The target was a protein-disulfide isomerase from an unclassified Sphingobacterium, possibly a single domain of it.

Target sequence: MKLCYNPSIFNSLLQNINPVTIDSDDLGILIGDEHASIEIIKVCNPYCWPCAKAHPDLEEIVKKNKDVSVRIIFTSTGDEHDAKTAPVQHLLAIQEKYGRSKVNEALDAWYMSPNKDYITFASKYPMNGELKLQRDKIVAMRKWCDDMKIRANPTVFINGKELPDHYSIKDLINFF

Starting minibinder sequence: EDDAEAARFVAEMSAVAAVPDLDEAQFRAAIAEIEEFLRTHDFPEDSPDEYRLNQLKFQLEFRLDKYIYEQRERRRRR

Computed backbone of the complex, before any changes:
Amino acid sequence: MKLCYNPSIFNSLLQNINPVTIDSDDLGILIGDEHASIEIIKVCNPYCWPCAKAHPDLEEIVKKNKDVSVRIIFTSTGDEHDAKTAPVQHLLAIQEKYGRSKVNEALDAWYMSPNKDYITFASKYPMNGELKLQRDKIVAMRKWCDDMKIRANPTVFINGKELPDHYSIKDLINFF
Amino acid sequence: EDDAEAARFVAEMSAVAAVPDLDEAQFRAAIAEIEEFLRTHDFPEDSPDEYRLNQLKFQLEFRLDKYIYEQRERRRRR
């Protein structure tokens, strides 16, 4: 067993990282208890295979430990000409229209879908104008990502501290 | 006429993307065809065909990345 999987080594490495103080409380999609003392932020691209691969591991952590929540923040330009915007827009619209439980089901459906076909996804969650109302939320996420200097997907923070490069999201199951 | 050409290309690429067992070369060829069409075709502003082609490209890129990962995992598990 590598020494980096020792919980006291993991915690020591995190202690040496300066947390980011940029407020993320209203951004993206929250899985788990909003009062959890540990918040994992995963910055995602909706068409990213590593992001989709990691999603079940994060759900397992939240299911196992009620003191952990996960916030999914999406990279997107917010431009209506950017085809990556569409699934983000739609997920946020589901959250607004139907609430957190429904959007968490929809997020699962999106990341588990084999083809990432937005048209098929959208037909399951019909909208009547709600998509256009999500621009400000997407712009806020983009600004947060820019301020945080996000350069890769996925990027992971634990209570504002970026996960060291030698850990994966799957490794976090061992620590939470 | 240009609209009809783009609509036919979208239909062609949609059919390719619907094939469930593409290999790496087929993924890369389909992505390259879409990229070339996007580069060379004169789309109207807010073209639904241009938008759809970008969606198809992102789908194929996701599937390619997954394909490469799974092929490497199969070799490791032998």

All structures and binding outcomes described here are computational predictions rather than measurements.

The first variant was D46Y/Q55F/Q59W. The binder's loop residue D46 had hydrogen-bonded to target H81, while on its third helix Q55 had grazed target A83, Y118 and I119, and Q59 had rested against target K116 and D117. The calculation disfavored the variant. The binder docked differently, and none of the new aromatic residues held a steady contact, perhaps because the original arrangement could not accommodate their bulk.

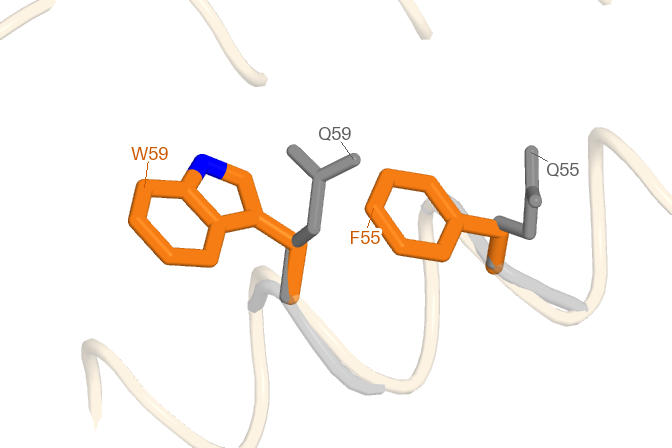
Q59W and Q55F, with the old binder overlaid on the new pose, old side chains gray and new ones orange; target residues, blue in other close-ups, are too distant to appear. Only one of the repeated predictions is pictured each time, with dashes for its possible hydrogen bonds; a bond that most other predictions lack is treated as absent in the text.

E50Q/Y69D altered two helix residues: E50, which had no stable partner, and Y69, which lay against target W49 and K53. The modelled interaction grew stronger, and this variant became the incumbent, the best design so far. D69 kept the packing against W49, hydrogen-bonded to it and formed a salt bridge with K53. Q50 remained unengaged, making the aspartate the likelier contributor, although the mutations were not separated.

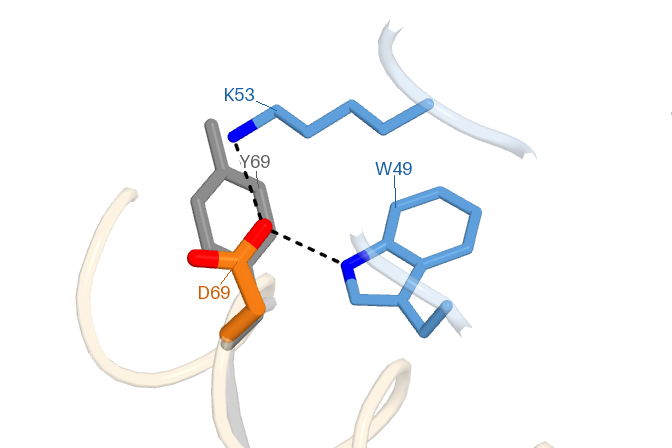
Y69D beside target W49 and K53.

D69T then replaced that aspartate, the partner of target W49 and K53, and was predicted to destabilize the complex. Threonine only brushed those residues. The loss of the salt bridge and hydrogen bond suggested that a small polar side chain was no substitute for the carboxylate.

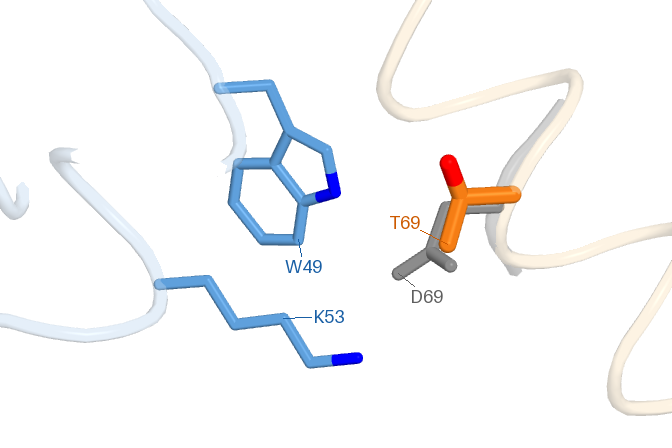
D69T with target W49 and K53.

F62M/D69E lengthened the same acid and removed the ring of binder F62, which had nestled among target Y47, C48, W49, A52 and K116. The variant was strongly disfavored. In an altered pose, M62 met target N45 and Y47, while E69 lay against target P50. Both the broad ring and the shorter acid may have helped to position the helix.

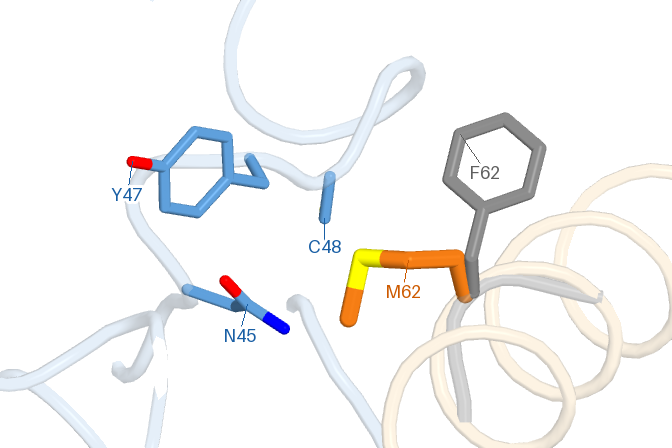
F62M near target N45, Y47 and C48, with the old binder overlaid on the new pose.

Binder R63, in slight contact with target P114 and N115, was mutated alone in R63H. The modelled interaction weakened. H63 nevertheless hydrogen-bonded to the backbone of P114, and binder Q55 settled against target A83. Binder Q59 traded packing against target D117 for a hydrogen bond to the target K116 backbone, and binder R52 left target I119. These mixed changes offered no clear explanation.

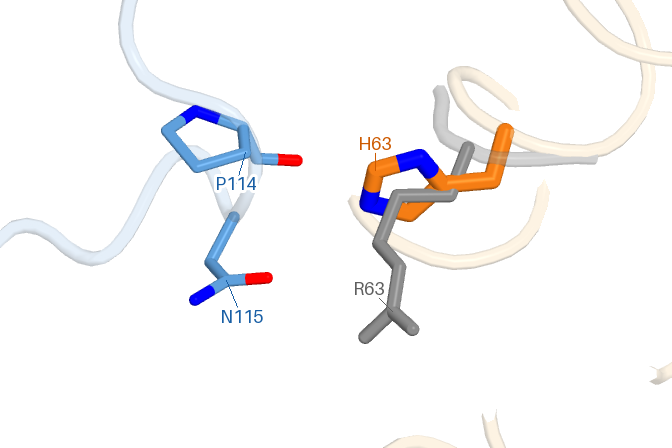
R63H beside target P114 and N115.

In Y51K/Q55V/D65E, the outgoing Y51 had leaned on target H81 and A83, Q55 had skimmed target A83, A86 and Y118, and D65 had contacted target W49. The calculation strongly disfavored the combination. The binder could not be placed reliably, so no single mutation could be blamed.

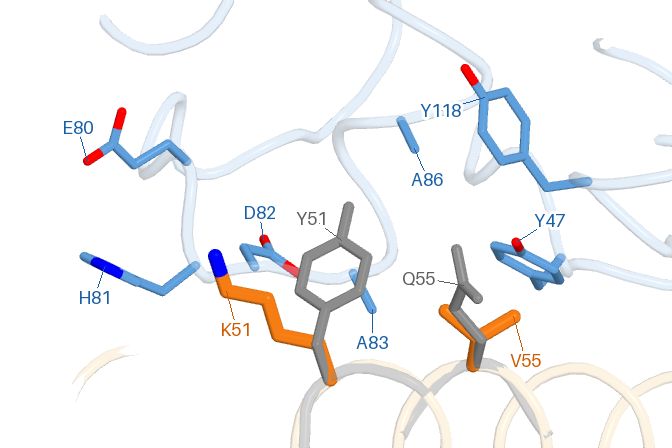
Y51K and Q55V overlaid on the earlier pose, near target E80, H81, A83 and Y118.

Y51P/F58E/R63Y again changed binder Y51 and R63, along with F58, whose ring lay against target Y47, A83 and K84. A large destabilization was predicted, and no dependable pose emerged. Proline may have disturbed the helix, and glutamate may have been costly to bury where the ring had been.

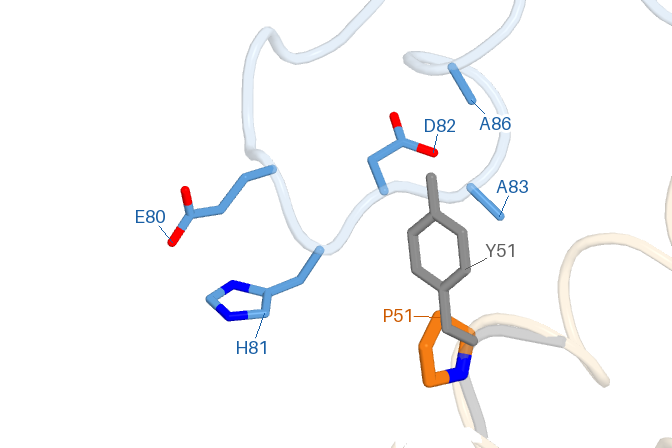
Y51P overlaid on the earlier pose, near target E80, H81, D82, A83 and A86.

Q55W/K66L enlarged the lightly engaged binder Q55 and replaced K66, which ran alongside target W49. The modelled interaction became much weaker. With the docking uncertain, crowding at binder position 55 and loss of the lysine contact both remained plausible causes.

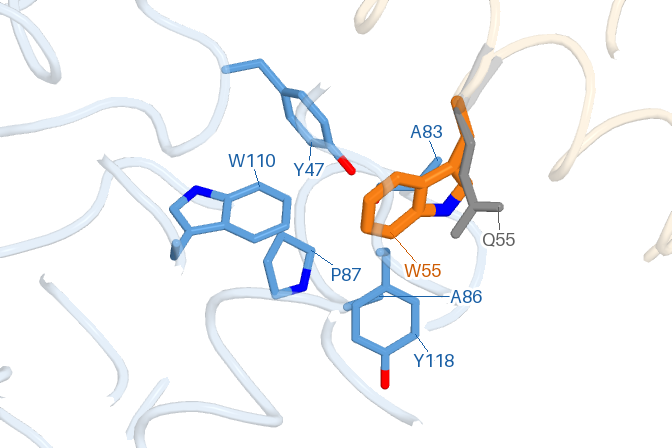
Q55W overlaid on the earlier pose, among target Y47, A83, A86, P87, W110 and Y118.

Y51R/F62Y/D65G changed the binder residues facing, respectively, target H81 and A83, the target patch around C48, and target W49. It was disfavored by the calculation. Y62 preserved the phenylalanine's contacts and added a hydrogen bond to target K116, but R51 scarcely reached target E80 and G65 hardly met W49. The lost packing may have outweighed the new bond.

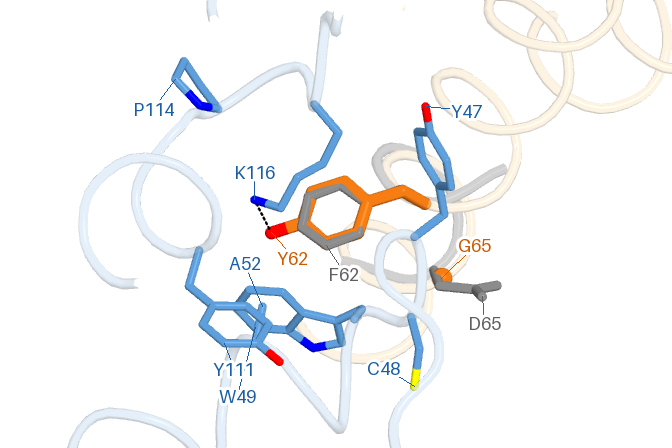
F62Y and D65G with target residues including Y47, C48, W49, A52 and K116.

D46H exchanged the binder's loop aspartate, which both touched and hydrogen-bonded to target H81. It was predicted to stabilize the complex and joined E50Q/Y69D in the incumbent. H46 kept both interactions, while binder R52 and Q59 shifted as they had in the disfavored R63H, so contacts alone did not explain the gain. Removing a negative charge near target E80 may have helped.

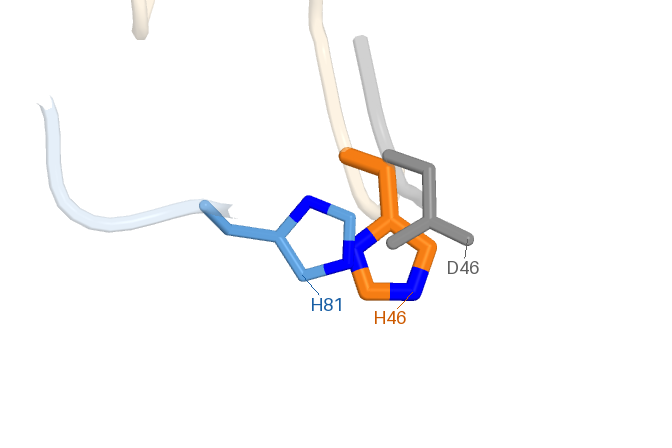
D46H beside target H81.

Next came Q59D/K66R/E73D. Binder Q59 had hydrogen-bonded to the backbone of target K116, K66 had lain along target W49, and E73 had grazed target K53. The variant was heavily disfavored and yielded no trustworthy pose. Repulsion between the new D59 and target D117 was one possible cause.

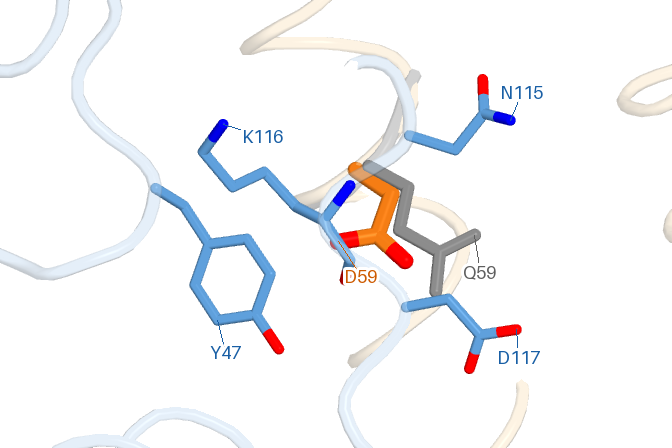
Q59D overlaid on the earlier pose, near target Y47, N115, K116 and D117.

Y51R was then tested alone, removing the ring that contacted target H81 and A83. This weakened the modelled interaction. R51 made only glancing contact with target E80, and binder H46 moved from H81 to E80. Binder R52 gained a salt bridge to target D117, while Q59 lost its bond to target K116. The rearrangement apparently did not repay the loss of aromatic packing.

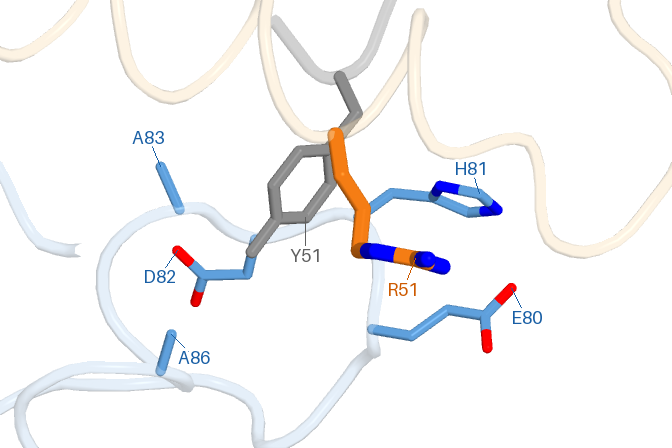
Y51R with target E80, H81, D82, A83 and A86.

K66L isolated the substitution of the lysine beside target W49. It was predicted to destabilize the complex greatly, leaving the binder without a reliable placement. The mutation could therefore have accounted for the Q55W/K66L result by itself. Lysine can lay its long chain and positive charge against an indole ring, which branched, neutral leucine may have been unable to mimic.

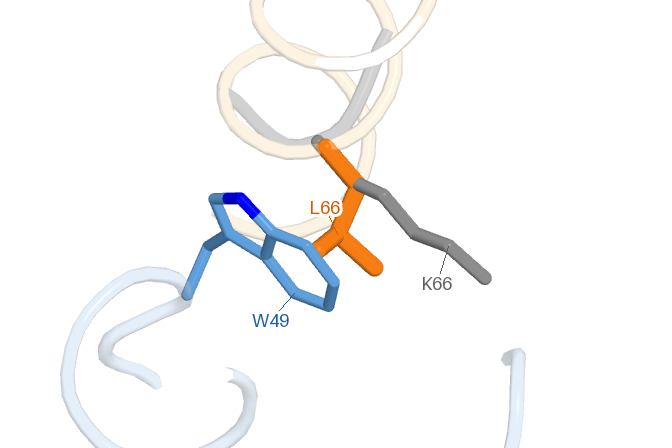
K66L overlaid on the earlier pose, beside target W49.

Y51R/F58A/F62Y changed a row of binder aromatics: Y51 against target H81 and A83, F58 against target Y47, A83 and K84, and F62 in the patch around target C48. The calculation favored this variant, which became the incumbent. R51 now formed a salt bridge with target E80, A58 retained contact with Y47, and Y62 added a hydrogen bond to target K116. Binder H46 switched to E80 and Q50 met H81, while Q59 lost its bond to the K116 backbone. Since Y51R had been disfavored both alone and with F62Y/D65G, the smaller A58 may have let it reach E80, although F58A was never tested separately.

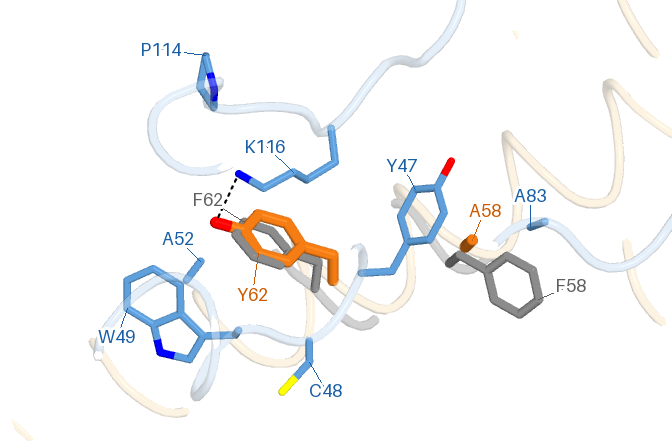
F62Y and F58A with target residues including Y47, C48, W49, A83 and K116.

Q59L/K66I replaced a glutamine that now touched target N115 and hydrogen-bonded to target D117, together with the lysine at target W49. The modelled interaction weakened sharply. L59 lay against target K116 and D117, and I66 still contacted W49, suggesting that nonpolar packing could not replace the lost hydrogen bond, the charge, or both.

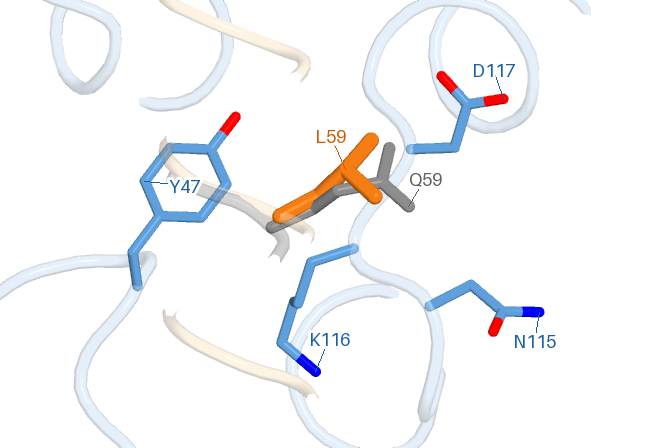
Q59L with target Y47, N115, K116 and D117.

The best design overall carried D46H/E50Q/Y51R/F58A/F62Y/Y69D. The calculation strongly favored it over the starting binder, and its interface was predicted with confidence.

Final sequence: EDDAEAARFVAEMSAVAAVPDLDEAQFRAAIAEIEEFLRTHDFPEHSPDQRRLNQLKAQLEYRLDKYIDEQRERRRRR

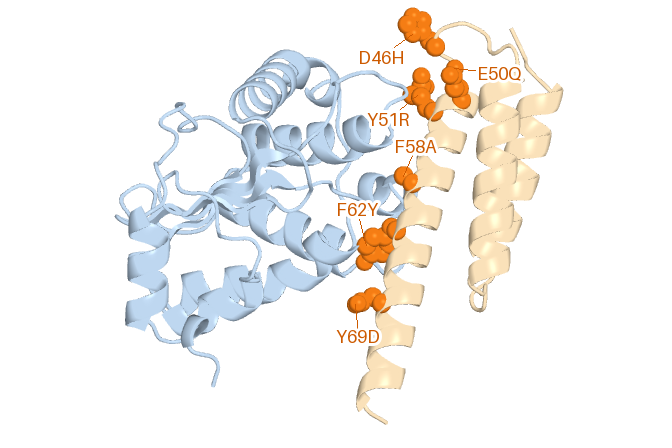
The final complex, with the target pale blue, the binder pale orange and side chains differing from the start as orange spheres.

Taken together, the predictions favored a binder helix that engaged target W49 and its neighbors through an aromatic ring at position 62, lysine at 66 and aspartate at 69, the last also pairing with target K53. Along the target stretch from N115 to I119, they favored retaining the binder's polar R52, Q55, Q59 and R63. Target E80 and H81 were best met by binder H46, Q50, R51 and N54, with arginine at 51 favored only in the company of A58 and Y62.

The clearest mutations to avoid were those disfavored singly: K66L above all, then D69T, R63H and unaccompanied Y51R. Aromatic or branched nonpolar residues at binder position 55, replacements for Q59, and F62M/D69E were also disfavored, though the evidence came only from combinations. An added hydrogen bond or a more hydrophobic side chain did not by itself ensure stronger predicted binding.